An antibody Fv against a GGDEF domain-containing protein

The binder covers a helix near the C-terminus of a GGDEF domain-containing protein from Pectobacterium aroidearum, the loop that follows it, and an adjacent acidic patch of strands and loops. All structures and binding effects here come from computation, not measurement.

Target: MAIIDIDLFKNINDQYGHLAGDAVLKELAVLMRMSLRQEDLVARLGGEEFIILLKDISYQTAMMTIERIRKAIEQHTLEYDRQTLHFTISAGIAAYRSDLASVEDWIQLADANLYAAKRQGRNCVK

Starting design: VH: EVQLVQSGAEVKKPGSSVKVSCKASGYNVAEYAHHWVRQAPGQSLEWIGYINPSNDRIDYNQKFKNRATLTVDNPTNTAYMELSSLRSEDTAFYYCVNHINFPDYWGQGTLVTVSS VL: DIQLTQSPSTLSASVGDRVTITCRASESISEGRINFLTWFQQKPGKAPKLLMYAASNRASGVPSRFSGSGSGTEFTLTISSLQPDDFATYYCQQDIDGRLSFGQGTKVEVK

Here is the predicted structure of the unmutated complex.
């Protein structure tokens, strides 16, 4: 699984308003869906956070897929209310392991890597 | 396995400089941020600065900005912290800290003693 | 820069006691669900040992009697039943902007 979080999302809301933040969330969802297979699951986990479940692929292929999404977002320009918005994402990835006691433990592993991505300077996948 | 091994204890005179090394194994120093932190005897931890070769970012605590220099040497996989114009209040344990993943990896610490 | 203030500075306790340590930040150290707060344990003559990361996650090998909570500007470390090994000094740290700050420490000592 991958957990994706919009970098410095509060700054977007503070500078451009919450409707601009909502537009960023919608555009992110579209961009992620365009880069994923029909069988891959995308869901909103929280206010600025999304979860992606990548089925039946290696860890290496998962990393390449999420990195492709990150690059697409980094290069993307969102037009909203006559303004140009730029944003980036950070992501944490965790492979499924049979020794995991729960889905919550699996999420916690991905969260640890997301936290590492943000500490490393944001706009990266870990 | 990630390890950070620091250079040995040093005794210095006021006005001189010290350069502490932090040799990494298990990863490439050019890919990750490294922080330097010190702790004077009986006192709290104090951030000196970081160097992140992956994005060419270096930042310092304002207190040390004119005296501290952080570098990395890719061939030896080693990070360095140099502190100049030493004073007695610079007597402390100096730690390198790696921000790769959790847990954070700390060097064993280097005692620098500044006395006349 | 972001200042961290711990309370209390010193705490006297007995084995079996519930201990709570507070860390207060001068401004929010949260981004989304992520809290950029780390707790360390330090014993005399030793390097700091990672205890909690992202406010509420225990580091590997840390006993379940340690728990962390909080968000925004106020965070707590709780030891549910103090053990002899837990007499130490505890520090909080933040790194939301890559610039580290440390609390002044809380010494937990034998009553």
């Amino acid at each position: 699984m991958a957990i994706i979080d919009i970098d410095l999302f509060k700054n977007i809301n503070d500078q451009y308003g919450h409707l601009a933040g909502d537009a960023v969330l919608k555009e992110l969802a579209v961009l992620m869906r365009m880069s994923l297979r029909q069988e891959d699951l995308v869901a909103r986990l929280g206010g600025e956070e999304f979860i992606i479940l990548l089925k039946d692929i290696s860890y290496q292929t998962a990393m390449m897929t999420i990195e492709r999404i990150r690059k697409a977002i980094e290069q993307h320009t969102l037009e909203y209310d006559r303004q140009t918005l730029h944003f980036t994402i950070s992501a944490g990835i965790a492979a499924y392991r049979s020794d995991l006691a729960s889905v919550e433990d699996w999420i916690q592993l991905a969260d640890a890597n997301l936290y590492a991505a943000k500490r490393q300077g944001r706009n990266c996948v870990k | 396995e990630v390890q950070l091994v620091q250079s040995g204890a040093e005794v210095k005179k006021p006005g001189s400089s010290v350069k502490v090394s932090c040799k990494a194994s298990g990863y490439n120093v050019a890919e990750y941020a490294h922080h330097w932190v010190r702790q004077a005897p009986g006192q709290s931890l104090e951030w000196i600065g970081y160097i992140n070769p992956s994005n060419d970012r270096i930042d310092y605590n304002q207190k040390f900005k004119n005296r501290a220099t952080l570098t990395v040497d890719n061939p030896t996989n080693t990070a360095y912290m140099e502190l100049s114009s030493l004073r007695s209040e610079d007597t402390a344990f100096y730690y390198c800290v790696n921000h790769i993943n959790f847990p954070d990896y700390w060097g064993q610490g280097t005692l620098v003693t500044v006395s006349s | 820069d972001i200042q961290l203030t711990q309370s209390p500075s010193t705490l006297s306790a007995s084995v079996g006691d519930r201990v709570t340590i507070t860390c207060r930040a001068s401004e929010s150290i949260s981004e989304g669900r992520i809290n950029f707060l780390t707790w360390f344990q330090q014993k005399p003559g030793k390097a700091p040992k990672l205890l909690m990361y992202a406010a509420s996650n225990r580091a590997s090998g840390v006993p379940s009697r340690f728990s962390g909570s909080g968000s925004g500007t106020e965070f707590t470390l709780t030891i549910s039943s103090l053990q002899p090994d837990d007499f130490a000094t505890y520090y909080c740290q933040q790194d939301i902007d890559g610039r580290l700050s440390f609390g002044q420490g809380t010494k937990v000592e034998v009553k």

Residues are numbered sequentially along each chain, not by an antibody convention.

Trial 1. The mutations are light-chain E31->P and N57->T. E31, in CDR-L1, forms salt bridges with target K118 and R122 and hydrogen-bonds to the target's L8 backbone, though it lies near the like charges of target D5 and D7. N57, in CDR-L2, grazes target Q108. Computationally, the variant binds far less favorably than the starting design, which remains the current lead. No reliable pose emerges. Proline removes the charge and constrains the loop, a plausible but unisolated cause.

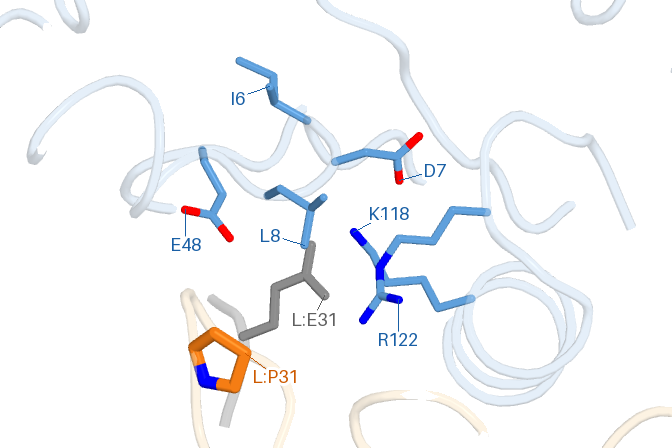
Light-chain E31->P, laid onto the earlier pose near target L8, K118 and R122, with the old side chain gray, the new one orange and target residues blue. In every panel, a dashed line is a polar contact in that particular model; only those that persist from model to model count as bonds in the text.

Trial 2. Heavy-chain Y32->H joins light-chain I34->M and I96->T. Y32 rests against target Q120, I34 against target L114, Y115 and K118, and I96 makes a backbone hydrogen bond to target R122. Predicted engagement of the target wanes, and the current lead stands. The model cannot place this variant with confidence, so contacts offer no explanation.

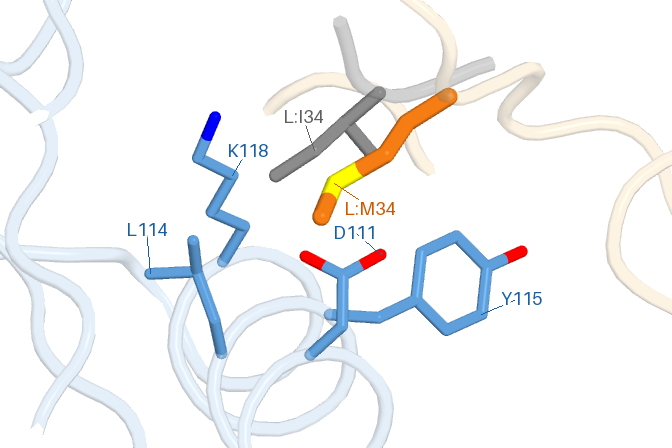
Light-chain I34->M beside target L114, Y115 and K118.

Trial 3. Here the mutations are heavy-chain H99->V and light-chain N57->Y. H99, in CDR-H3, leans on and hydrogen-bonds to target R119, while N57 just reaches target Q108. The modeled complex suggests that the pair tightens binding, and it becomes the current lead. V99 stays against R119, and both it and heavy-chain A33 gain backbone hydrogen bonds to target Q120. Y57 meets Q108 and hydrogen-bonds to target D111. The compact valine may let the heavy chain settle closer, though either mutation could contribute.

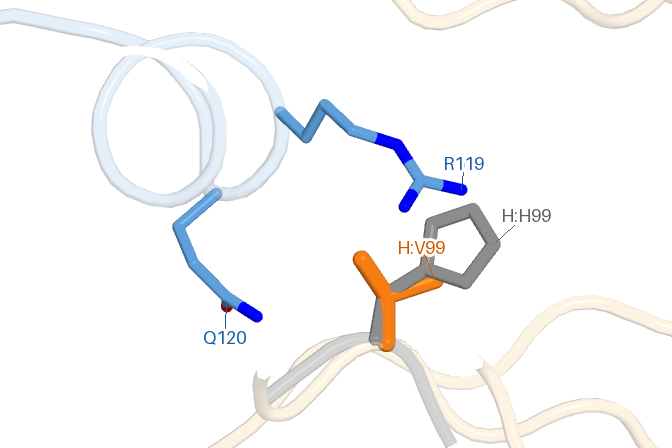
Heavy-chain H99->V with target R119 and Q120.

Trial 4. Heavy-chain N55->E and F102->I come with light-chain F36->I. N55 skims target Q120 and G121, F102 covers target A112 and Y115, and F36 lies against target Y115 and K118. The change is predicted to hurt binding and is dropped. E55 only brushes target N123 and C124, I102 loses A112, and I36 keeps its partners. New contacts elsewhere, including a hydrogen bond from heavy-chain R57 to the target's G121 backbone, do not compensate. The isoleucines may cover the helix less fully.

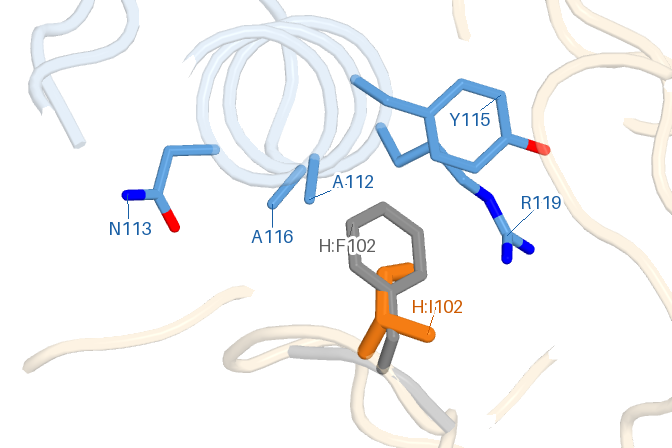
Heavy-chain F102->I near target A112 and Y115.

Trial 5. This trial makes light-chain R33->F and Y53->F. R33 lies along target L45 and E49 and forms salt bridges with target E49 and D111; Y53, in the framework, touches target Y115. The computed outcome is a large loss of binding, so the current lead stays. There is no dependable pose to inspect. Replacing arginine with a nonpolar ring among carboxylates looks costlier than removing the tyrosine hydroxyl, but that is inference.

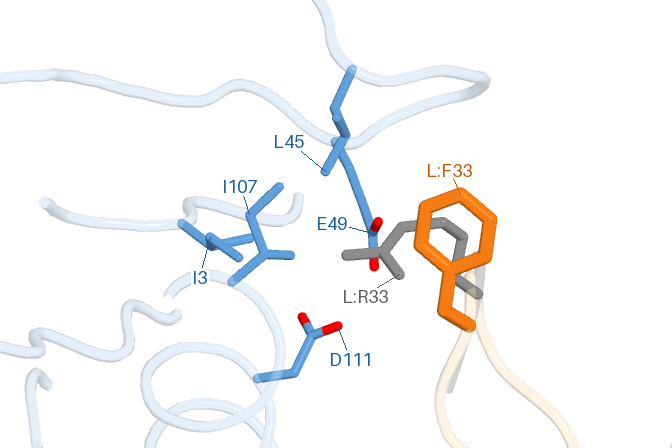
Light-chain R33->F near target L45, E49 and D111.

Trial 6. Light-chain T38->S accompanies light-chain I96->T. T38 is at the fringe of target Y115, and I96, in CDR-L3, has its backbone hydrogen bond to target R122. Computationally, this binder compares unfavorably with the current lead and is set aside. Both contacts survive and others appear, so they do not explain the decline. Trial 2 also carried T96, which casts suspicion on it without proof.

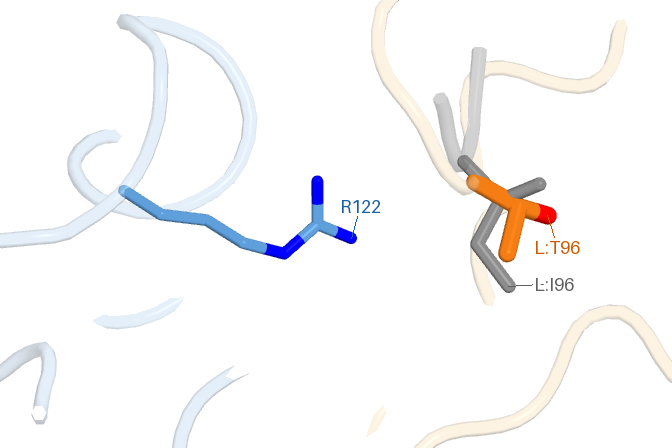
Light-chain I96->T beside target R122.

Trial 7. The mutations are light-chain I34->L and G98->L. I34 sits against target L114, Y115 and K118, whereas G98, in CDR-L3, has no consistent target contact. Predicted engagement intensifies, making this the current lead. L34 keeps L114 and Y115 but leaves K118, and L98 now reaches target R119 and G121. Nonpolar surface where glycine offered none is the likelier source of the gain, although the mutations are not separated.

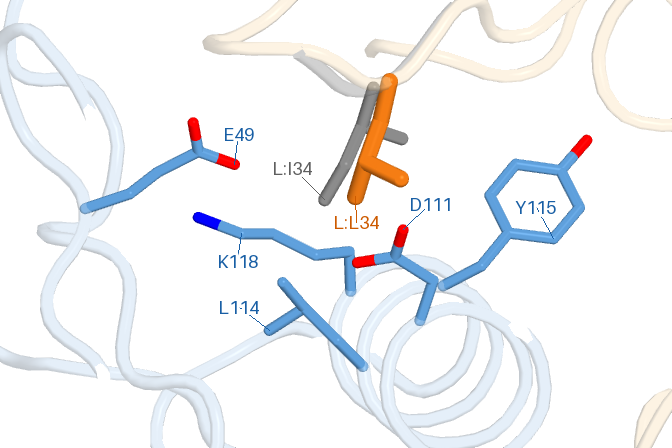
Light-chain I34->L with target L114, Y115 and K118.

Trial 8. Heavy-chain N101->T is combined with light-chain E31->Y and F36->Y. N101 lightly touches target N113 and A116, E31 pairs with target K118 and R122, and F36 spans target Y115, K118 and R119. The modeling suggests that these mutations loosen binding greatly, and none is kept. The pose is too uncertain to read. As in trial 1, the E31 charge is gone, though the hydroxyl added at light-chain 36 could also fit poorly.

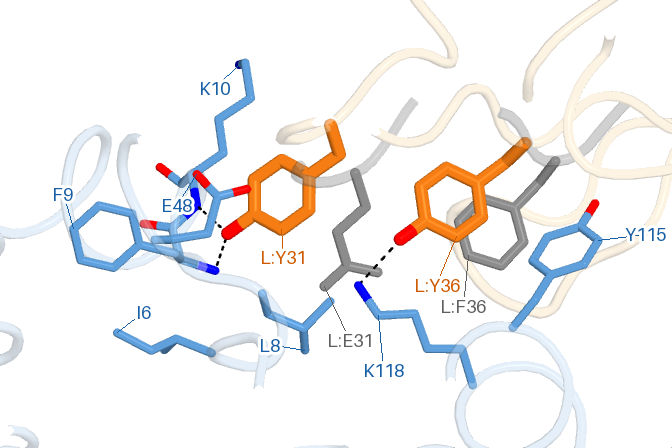
Light-chain E31->Y and F36->Y near target L8, Y115 and K118.

Trial 9. The mutations are heavy-chain A33->M, in CDR-H1, and heavy-chain N55->K, in CDR-H2. A33 has a backbone hydrogen bond to target Q120, which N55 only grazes. The change helps predicted binding and gives the new current lead. M33 leans on Q120, while K55 lies over target G121 and hydrogen-bonds to the backbone of target R122 and N123. Light-chain A54 also gains a backbone hydrogen bond to target Y115. Lysine can donate to backbone carbonyls, as the glutamate of trial 4 cannot, which may explain part of the gain.

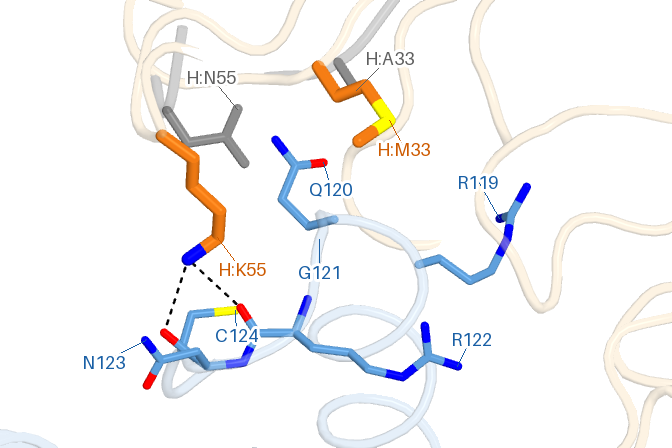
Heavy-chain N55->K and A33->M along target Q120, G121, R122 and N123.

Trial 10. Heavy-chain F102->Q and P103->L come with light-chain I29->V. F102 now contacts target Y115 and R119; the other two have no lasting target contact. The modeled outcome is a gain in binding, and all three enter the current lead. Q102 lies against target A112 and Y115 and hydrogen-bonds to the A112 backbone. Its amide may suit this edge of the helix, though L103 and V29, still clear of the target, could act through loop shape.

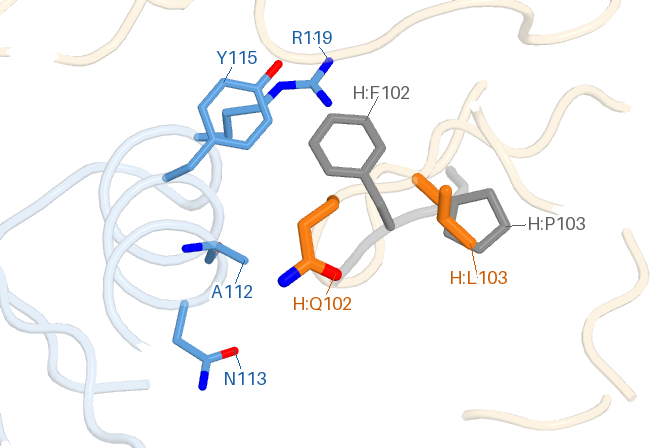
Heavy-chain F102->Q and P103->L near target A112, Y115 and R119.

Trial 11. Heavy-chain Q102->M joins light-chain T38->M and L98->W. Q102 holds the target's A112 backbone, T38 skims target Y115 and R119, and L98 covers target R119 and G121. Computationally, the variant binds less well than the current lead and is discarded. M102 adds target A116 but loses the hydrogen bond. M38 meets R119, and W98 extends to target R122 and hydrogen-bonds to the target's K118 backbone, yet heavy-chain M33 no longer leans on target Q120. Crowding or the lost amide may be responsible.

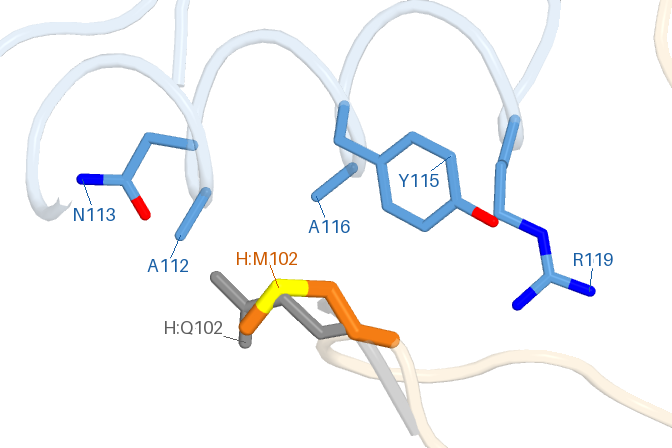
Heavy-chain Q102->M near target A112, Y115 and A116.

Trial 12. The mutations are light-chain E31->Y, Y53->R and L98->G. E31 bridges target K118 and R122, Y53 rests on target Y115, and L98 on target R119 and G121. Predicted engagement falls sharply, and the current lead holds. Y31 touches target D5 and K118 and hydrogen-bonds to the backbone of target I6, L8 and F9, but the salt bridges vanish. R53 hardly reaches Y115, and G98 loses contact. The new hydrogen bonds apparently cannot repay the combined loss of charge pairing and packing.

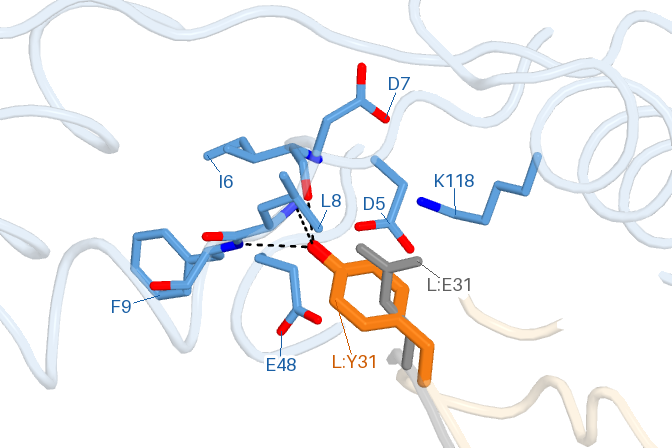
Light-chain E31->Y among target D5, I6, L8, F9 and K118.

Trial 13. Light-chain A54->S and Y57->I both fall in CDR-L2. A54 touches target Y115 and makes a backbone hydrogen bond to it, while Y57 by now rests only on target Q108. The modeled complex suggests essentially unchanged binding, so the current lead stays. S54 preserves both interactions, and I57 loses contact, implying that Q108 contributes little.

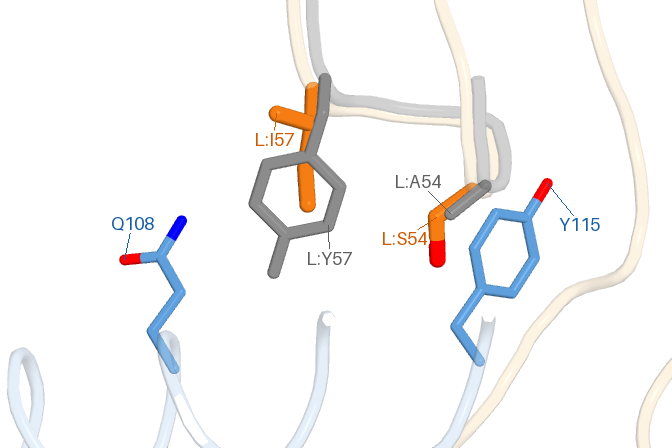
Light-chain A54->S and Y57->I with target Q108 and Y115.

Trial 14. Light-chain N35->D is paired with light-chain Y57->I. N35, in CDR-L1, brushes target Y115, and Y57 lies against target Q108. The change is about neutral for predicted binding and is not adopted. D35 remains marginal, I57 grazes Q108, and heavy-chain Q102 gains a hydrogen bond to target N113. Both mutated positions seem peripheral.

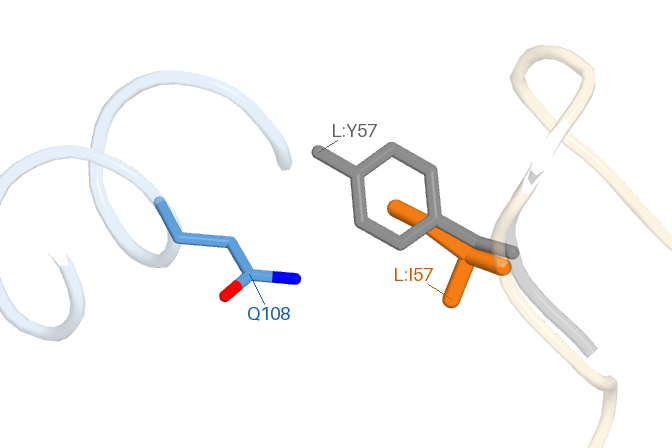
Light-chain Y57->I beside target Q108.

Trial 15. The mutations are heavy-chain V29->I, E31->D and V99->I. V29 stays clear of the target, E31 skims target Q120, and V99 leans on target R119 with a backbone hydrogen bond to Q120. The computed outcome is no real change in binding, and the current lead is retained. The contacts are the same, as one might expect of conservative substitutions.

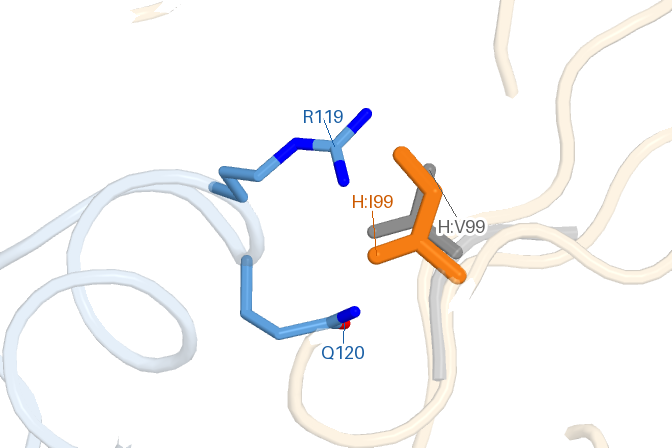
Heavy-chain V99->I with target R119 and Q120.

The best design is that of trial 10, with a confidently modeled interface and far better predicted binding than the start. It carries heavy-chain A33->M, N55->K, H99->V, F102->Q and P103->L, and light-chain I29->V, I34->L, N57->Y and G98->L.

Final design: VH: EVQLVQSGAEVKKPGSSVKVSCKASGYNVAEYMHHWVRQAPGQSLEWIGYINPSKDRIDYNQKFKNRATLTVDNPTNTAYMELSSLRSEDTAFYYCVNVINQLDYWGQGTLVTVSS VL: DIQLTQSPSTLSASVGDRVTITCRASESVSEGRLNFLTWFQQKPGKAPKLLMYAASYRASGVPSRFSGSGSGTEFTLTISSLQPDDFATYYCQQDIDLRLSFGQGTKVEVK

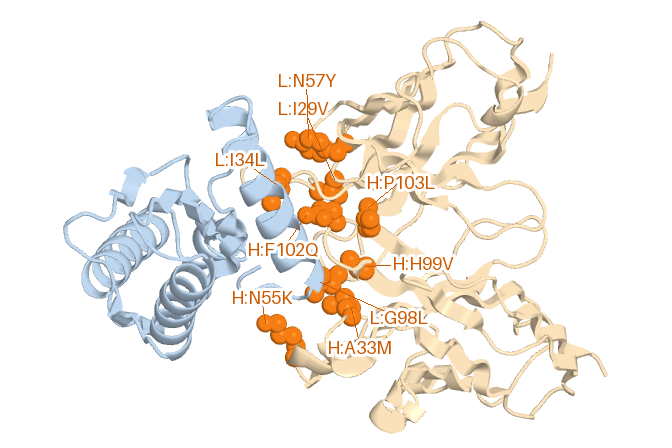
The final complex, with the target pale blue, the binder pale orange and side chains that differ from the start as orange spheres.

Since the mutations came in groups, individual preferences are inferred. The predictions favor matched charges: light-chain E31 against target K118 and R122, light-chain R33 against target E49 and D111, and heavy-chain D104 and light-chain D95, never varied, against target R119. They favor nonpolar cover for target Y115 from light-chain L34, F36 and Y53, and for target R119 from light-chain L98 and a valine or isoleucine at heavy-chain 99. Along the target's backbone they favor hydrogen-bond donors, glutamine at heavy-chain 102 and lysine at heavy-chain 55, with heavy-chain M33 against target Q120.

Light-chain 35, 54 and 57 appear tolerant of the substitutions tried. The predictions argue most strongly against removing the charge at light-chain 31 or 33, and more tentatively against threonine at light-chain 96, glycine or tryptophan at light-chain 98, and a purely nonpolar side chain at heavy-chain 102.